# An antibody Fv against a Streptomyces GntR family regulator

An arginine sits on a loop of the target, a GntR family transcriptional regulator from Streptomyces, where the starting antibody Fv meets it with both its heavy and light chains. Every structure here is a prediction, and every statement about binding is inferred from those structures, with nothing measured.

Target sequence, possibly one domain of the protein: MTRPSRAAIIERKIRSGEYPPGTRLPGELTMTHEHKVGPGTVRRALDILRDRGLVVTVRARGSFVYDPLPPAPEM

Starting design: VH: EVHLQQSGPELVKPGASVKMSCKTSGYNIDRYPIHWMKQSHGKSLEWIGGILPALNDVTYNQKFKVRATLTVGRSSSTAYMDLRSLTSEDSAVYYCVRDKESSDYYDLVWGAGTTVTVSS VL: DIVLTQSPGSLTVSLGQRATISCRASESLIKDGRNLLHWYQQKPGQSPKLLIYRASNLAFGIPARFNGSGSGTDFALTINPVEADDVATYFCQQDKSVPLTFGGGTKLEIK

Predicted starting complex, target first:
């Protein structure tokens, strides 16, 4: 049907341990390069992940993976 | 609705310590950072530090690092700031602020402040 | 530390006039294409209230007579027209780097 959202792709990386719980995510520019998307797409994905409790952002320091992780969504 | 209830005013002598509280409601305290700010009467604000409760991650303004300690009681949904070795320069209003990042806005909730008066 | 210098320190205007407050940063506040400079209003006895975030975006519920402008190191808050309810102290604040820092404030009074 549709391709997985950027939020879903990043969540898979979190749950696989590529972005370990309790650690800092790459910066927005690094993520735009790694995921080959625009900065707006990364920002919207991070908004979704923050709303779901997977990521928290600390001003002037970056975004961190939550620990412990919430249960995976069924979609 | 998100609300931050700060503890009442403190009148203390020089050399004492004070521990003030910021009880949160309307959200999970673990989800977002809490910052602490100092404002002396008639002056601007100074950032003391911030705490990310889920990771027990604390960042301090170097100016305050020796005398300030930020903690969280997660079961009570309360953030704390302990300020030690007080002088008259510490007389101020102290605010806690919940900081929620969003791409479309800047979502802050401020407490009403705790007034600390240091007198001899 | 990033220093924010506000001018003027105080400002007196008539109702209906334009007020402009300047904030200059000791280094560029641009990160990832955004200006990380924010404006607050504080009335006596109250906690600060966010007016403008990321240089030019109105916060929720803030009237359009407040306007933020500028980029990099030079920023301005404009209030036009000034109303009686605008009597307050105004601060700029940056969150590009720790420690988070504030400007010294500008006190707005009405003649």
């Amino acid at each position: 049907m549709t391709r997985p959202s950027r939020a879903a792709i990043i969540e898979r990386k979190i749950r696989s341990g590529e972005y370990p719980p309790g650690t800092r995510l790459p910066g927005e520019l690094t993520m735009t390069h790694e995921h080959k998307v625009g900065p707006g797409t990364v920002r919207r994905a991070l908004d979704i992940l923050r709303d779901r409790g997977l990521v928290v952002t600390v001003r002037a320091r970056g975004s961190f993976v939550y620990d412990p992780l919430p249960p995976a969504p069924e979609m | 609705e998100v609300h931050l209830q700060q503890s009442g005013p403190e009148l203390v002598k020089p050399g004492a310590s004070v521990k003030m509280s910021c009880k949160t409601s309307g959200y999970n305290i673990d989800r977002y950072p809490i910052h602490w700010m100092k404002q002396s009467h008639g002056k601007s604000l100074e950032w003391i530090g911030g705490i990310l409760p889920a990771l027990n991650d604390v960042t301090y303004n170097q100016k305050f690092k020796v005398r300030a300690t930020l903690t969280v009681g997660r079961s009570s949904s309360t953030a704390y700031m302990d300020l030690r070795s007080l002088t008259s320069e510490d007389s101020a209003v102290y605010y806690c602020v919940r900081d929620k990042e969003s791409s479309d806005y800047y979502d802050l909730v401020w407490g009403a402040g705790t007034t600390v008066t240091v007198s001899s | 530390d990033i220093v924010l210098t506000q001018s003027p320190g105080s400002l007196t205007v008539s109702l209906g006039q334009r007020a402009t407050i300047s904030c200059r940063a000791s280094e560029s506040l641009i990160k990832d294409g955004r200006n990380l400079l924010h404006w607050y209003q504080q009335k006596p006895g109250q906690s600060p209230k966010l007016l403008i975030y990321r240089a030019s975006n109105l916060a929720f519920g803030i009237p359009a007579r407040f306007n933020g402008s500028g980029s990099g190191t030079d920023f301005a808050l404009t209030i036009n027209p000034v109303e009686a309810d605008d009597v307050a102290t105004y601060f700029c604040q940056q969150d590009k780097s720790v420690p988070l820092t504030f400007g010294g404030g500008t006190k707005l009074e009405i003649k």

Numbering runs sequentially along each chain. Binder residues are marked heavy or light, and all others belong to the target.

That arginine is R59. It forms salt bridges with heavy D99 and light D95, and heavy Y106 lies against it. Nearby, CDR-H2 covers the strand residues V56, V58 and F64 and reaches R61. CDR-H3 extends to the helical residues R43, D47 and R50, while CDR-L1 faces E28, L29 and R43.

## The light chain loops and CDR-H2

Trial 1 pairs light D32G with light L100N, and the predicted consequence for complex formation is a large loss. Light D32 rests on L29 and hydrogen-bonds to R43 through its backbone, while light L100 only grazes A60. The mutant has no reliably modelled placement on the target. Glycine may loosen CDR-L1, but either mutation could be responsible.

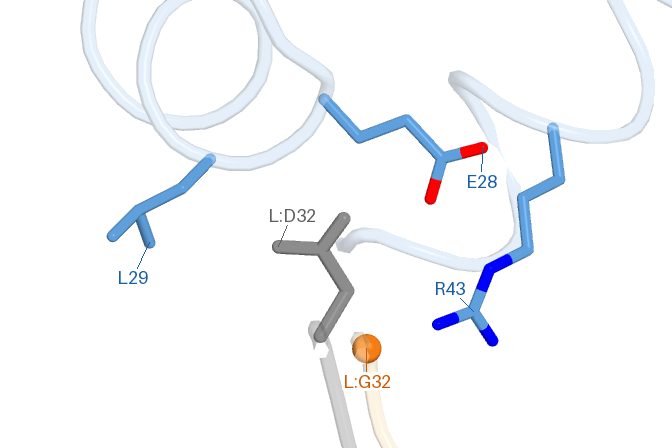
Light D32G near E28, L29 and R43, with the old side chain in gray, the new in orange and target residues in blue. Only one of the repeated predictions is pictured each time, with dashes for its possible hydrogen bonds; the discussion ignores those that don't recur across predictions.

Trial 2, heavy L55I with light K96N, looks like a wash in silico. In CDR-H2, isoleucine keeps the leucine's contact with F64 and adds V56, while light 96 stays at the fringe of A60. Heavy R31 loses its hydrogen bond to the R50 backbone. The starting design remains the best design so far.

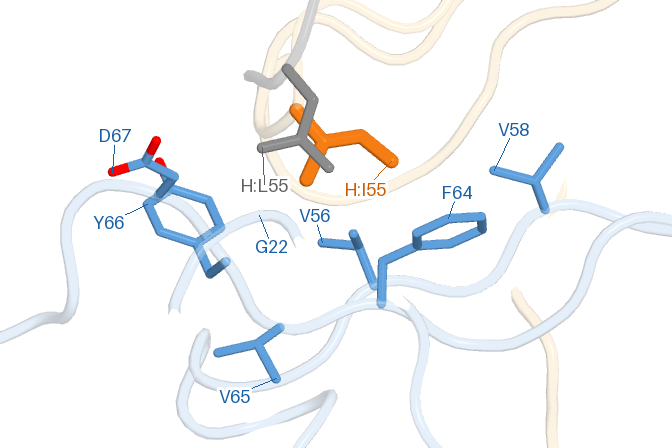
Heavy L55I among target residues including V56, V58, F64 and Y66.

In trial 3, the binder bearing light K96Y is predicted to hold the target about as well as the best design so far. Lysine and tyrosine both merely brush A60, so this CDR-L3 side chain probably has little to grip.

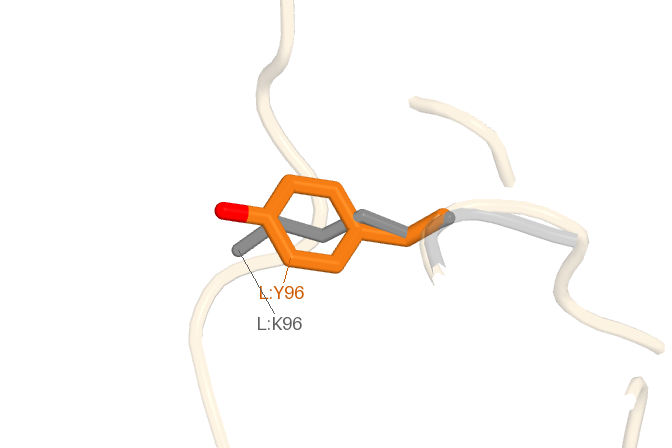
Light K96Y, with no target residue near enough to draw.

## Around R59

What heavy E101V produces in trial 4 is tighter predicted binding. The glutamate in CDR-H3 hydrogen-bonds to R50 through its own backbone. Valine gives up that bond and settles against the strand residue T57, and light V98 gains contact with R61. A nonpolar side chain plausibly suits this spot because a carboxylate is costly to shield from water. Heavy V101 is carried forward.

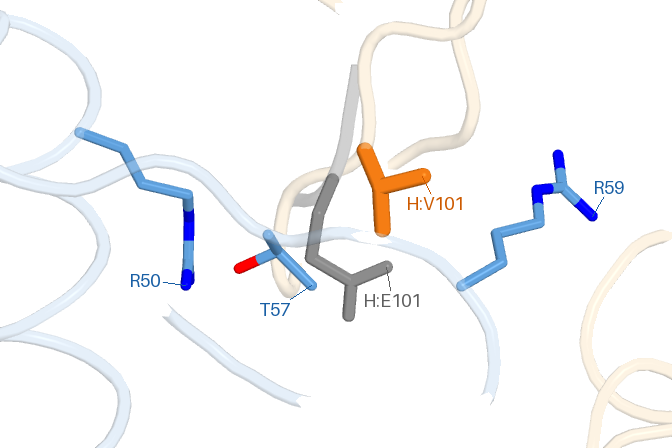
Heavy E101V with R50, T57 and R59.

According to the structural model, light Q93R in trial 5 decreases binding. The CDR-L3 glutamine hardly reaches R59, whereas arginine puts a positive charge close to it, and repulsion is the likely cost. Contacts also shift elsewhere: heavy V101 gains a backbone hydrogen bond to R50, for example, while light V98 leaves R61. Glutamine stays.

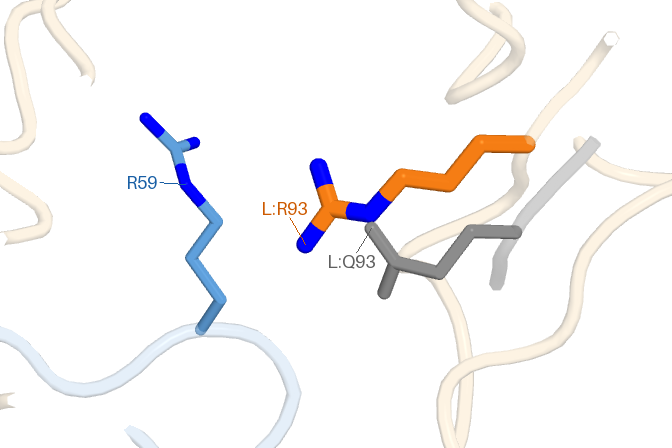
Light Q93R beside R59.

## CDR-H1

Trial 6 makes heavy R31F, and the predicted effect on the complex is no real difference. Arginine hydrogen-bonds to the R50 backbone and leans on Y66. Phenylalanine still leans on Y66 and now bonds to it through the binder's backbone. The exchange appears even, and arginine is kept.

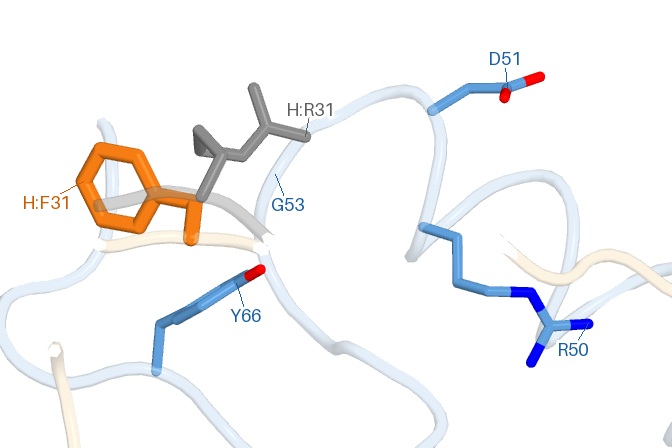
Heavy R31F with R50, D51, G53 and Y66.

Checked computationally in trial 7, heavy Y32F comes out about level. Either ring only skims V56, so the tyrosine hydroxyl seems to contribute little.

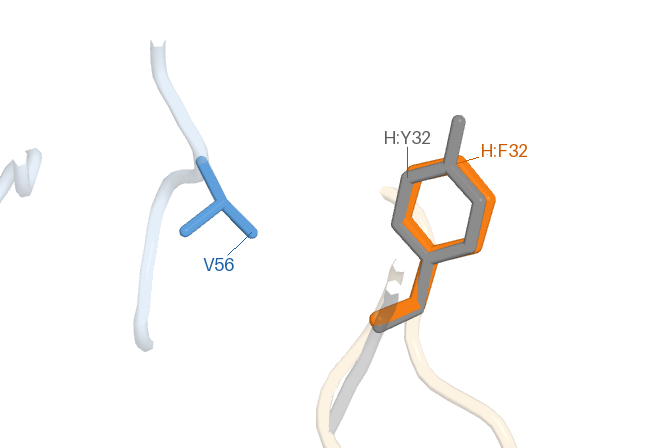
Heavy Y32F near V56.

## CDR-L1 at E28 and R43

In trial 8, the binder carrying light R34L is expected to bind about as well as the best design so far. Light R34 has mixed surroundings: it forms a salt bridge with E28 but also lies against the positive R43. Leucine keeps the contact with R43 while removing both attraction and repulsion, which may cancel.

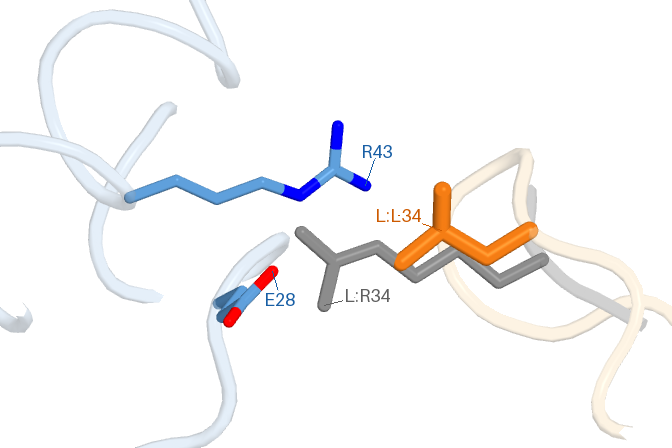
Light R34L with E28 and R43.

Trial 9 combines light D32E and light R34Y, and the result is tighter modelled binding. The longer glutamate retains the backbone hydrogen bond to R43, lies along G27, E28 and L29, and hydrogen-bonds to the backbone of E28, despite remaining near that residue's negative charge. Tyrosine rests against both E28 and R43 and hydrogen-bonds to each.

A hydroxyl can donate and accept hydrogen bonds, which suits neighbours of opposite charge. Neither mutation is tried alone, however, so the credit belongs to the pair. Both are carried forward.

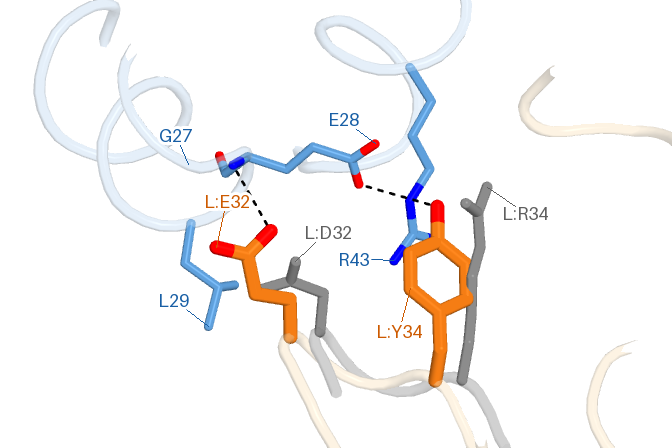
Light D32E and light R34Y with G27, E28, L29 and R43.

## Beside A60 and Y66

In the model, light S97L in trial 10 leaves binding essentially unaffected. Leucine makes only the same glancing contact with A60 as serine. Added hydrophobic bulk is unlikely to help without a surface to cover.

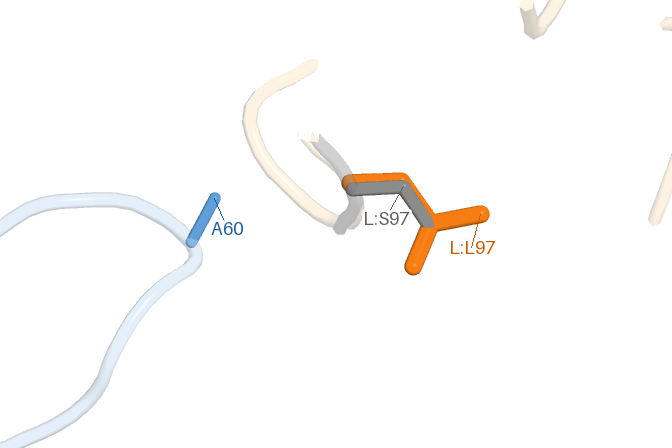
Light S97L near A60.

Trial 11 introduces light K96S, with no appreciable consequence for the predicted complex. Serine, like lysine, sits at the edge of A60. Together with the tyrosine variant, this suggests that neither size nor charge matters much here.

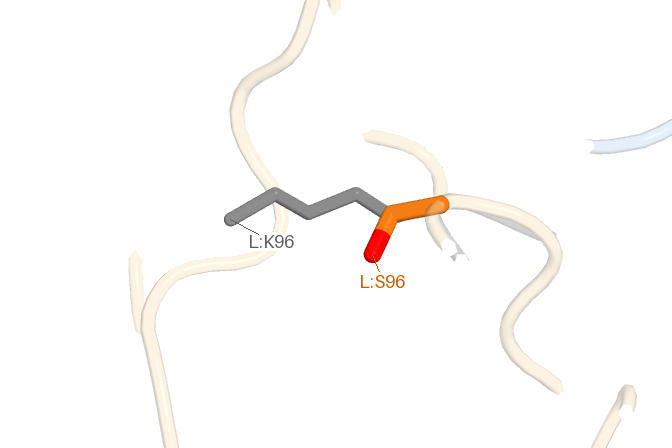
Light K96S, with no target residue within drawing range.

Heavy D30M, checked in silico in trial 12, also looks like a draw. In this design the CDR-H1 aspartate makes only faint contact with Y66, and methionine does no more. None of these peripheral mutations is retained.

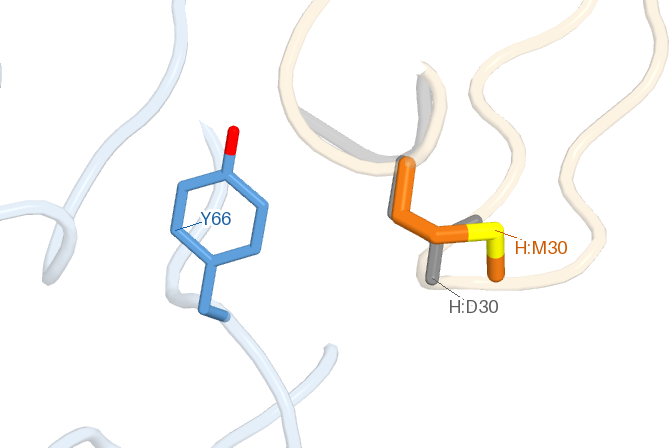
Heavy D30M near Y66.

## The heavy chain at the strands and helices

In trial 13, the binder bearing heavy D57L is predicted to stick to the target better than the best design so far. The CDR-H2 aspartate forms a salt bridge with R61. Leucine abandons it and packs against V58 and F64, and heavy T59 also stops packing against R61.

An exposed salt bridge often yields little, since water solvates both partners well. Covering the nonpolar strand surface is probably worth more here. Heavy L57 is carried forward.

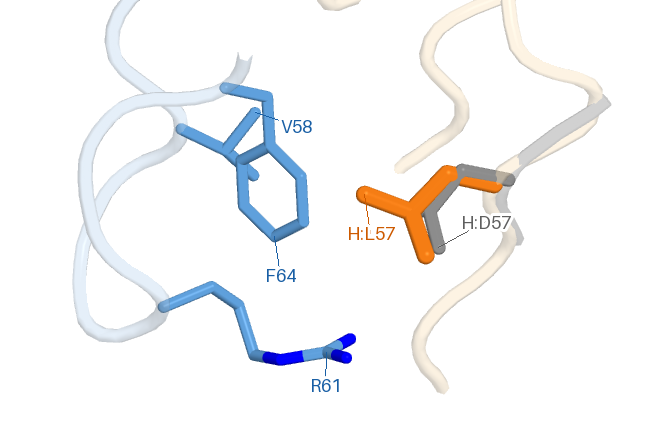
Heavy D57L with V58, R61 and F64.

What heavy Y105F gives in trial 14 is essentially unaltered predicted binding. The CDR-H3 tyrosine just reaches D51, and phenylalanine has no consistent contact with the target. So marginal an interaction appears dispensable, and the design is left as it is.

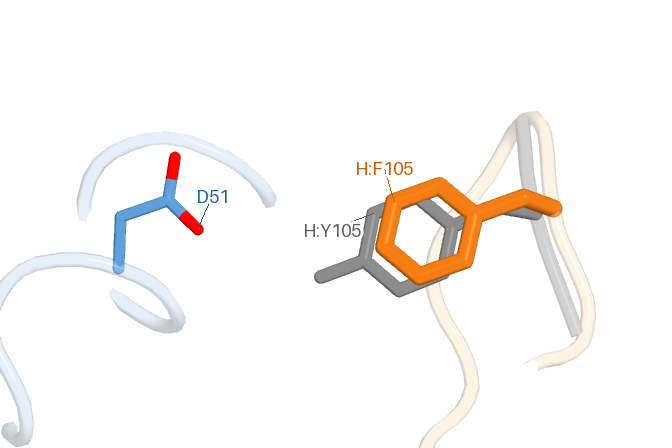
Heavy Y105F near D51.

## Light D95, light E32 and heavy V101

According to the model, light D95L in trial 15 greatly decreases binding. Leucine still lies against R59 but cannot form the aspartate's salt bridge. Heavy V101 also loses R59, heavy L55 loses G22, and light E32 loses its backbone hydrogen bond to R43 while gaining contact with L29.

The same aspartate-to-leucine swap helps at heavy 57, so surroundings matter. R59 is flanked by both binder chains and probably depends on its acidic partners more than R61 does. Light D95 stays.

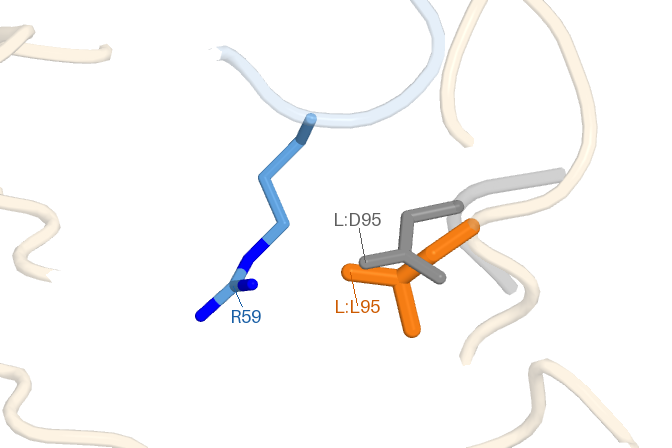
Light D95L beside R59.

Trial 16 reverses a charge with light E32R, and the computed outcome is a large loss. Glutamate now hydrogen-bonds to the backbones of E28 and L29. Arginine forfeits those bonds, the packing on G27 and E28 and the backbone bond to R43, and ends up near the positive R24. Light Y34 stops packing on E28, and heavy V101 leaves R59.

Charge alone might recommend arginine beside E28. The likelier requirement is an acceptor for backbone NH groups, a role that a carboxylate can fill and an arginine side chain cannot. Light E32 stays.

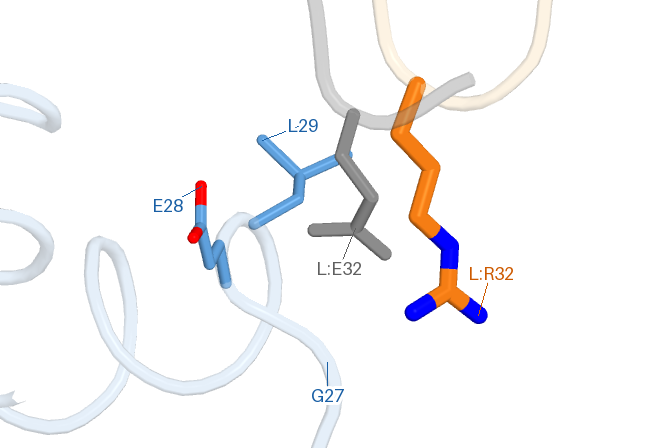
Light E32R with G27, E28 and L29.

Checked in silico, heavy V101L in trial 17 looks like an even trade. Leucine lies against T57 and R59 just as valine does, and light E32 picks up contact with L29. The site seems to accept either aliphatic side chain, and valine is kept.

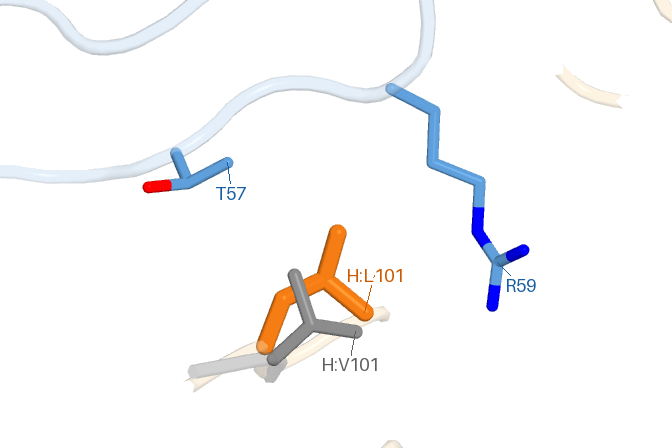
Heavy V101L with T57 and R59.

In trial 18, the binder bearing heavy V101E, which restores the starting residue, is predicted to bind worse than the best design so far. Glutamate touches T57 but loses valine's contact with R59, and heavy S103 no longer packs on R43. No salt bridge with R59 appears in compensation. This agrees with trial 4 and supports a preference for a nonpolar residue.

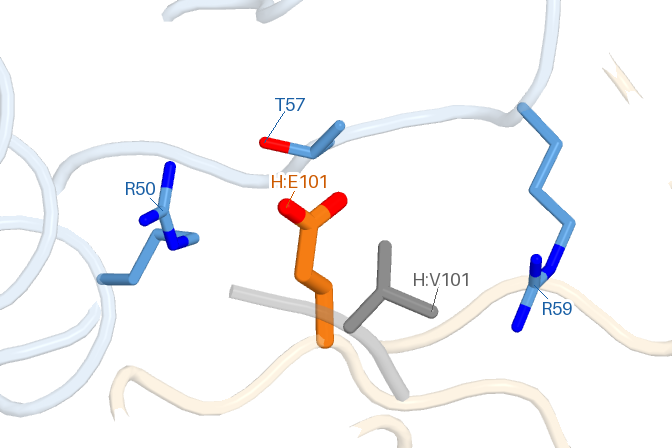
Heavy V101E with R50, T57 and R59.

## What the target wants from a binder

The best design overall is the one from trial 13, carrying heavy D57L, heavy E101V, light D32E and light R34Y. Its interface is modelled with confidence, and it is predicted to bind far better than the starting design.

Final design: VH: EVHLQQSGPELVKPGASVKMSCKTSGYNIDRYPIHWMKQSHGKSLEWIGGILPALNLVTYNQKFKVRATLTVGRSSSTAYMDLRSLTSEDSAVYYCVRDKVSSDYYDLVWGAGTTVTVSS VL: DIVLTQSPGSLTVSLGQRATISCRASESLIKEGYNLLHWYQQKPGQSPKLLIYRASNLAFGIPARFNGSGSGTDFALTINPVEADDVATYFCQQDKSVPLTFGGGTKLEIK

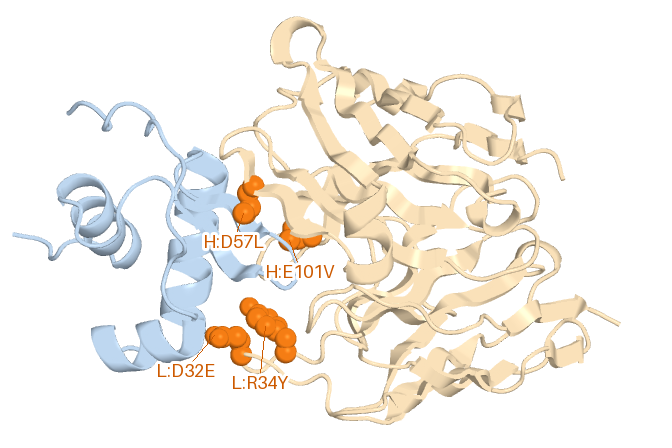
The whole final complex, with the target in pale blue, the binder in pale orange and side chains that differ from the start as orange spheres.

The predictions favor acidic partners for R59, especially light D95, with valine or leucine at heavy 101 against T57 and R59. On the strand surface of V56, V58 and F64 they favor aliphatic side chains, as at heavy 55 and 57, even at the cost of a salt bridge to R61. In CDR-L1 they favor the pairing of light E32, which bonds to the backbone of E28 and L29, with light Y34, which bridges E28 and R43.

Heavy D99 and Y106 at R59, heavy S103 at D47, and heavy P33 and L52 on the strands persist in the interface, though no trial tests them. Heavy 30, 31, 32 and 105 and light 96 and 97 tolerate the substitutions tried without a predicted gain. The models argue against arginine at light 32 or 93, glutamate at heavy 101, the combination of light G32 and N100, and giving up the salt bridge between light D95 and R59.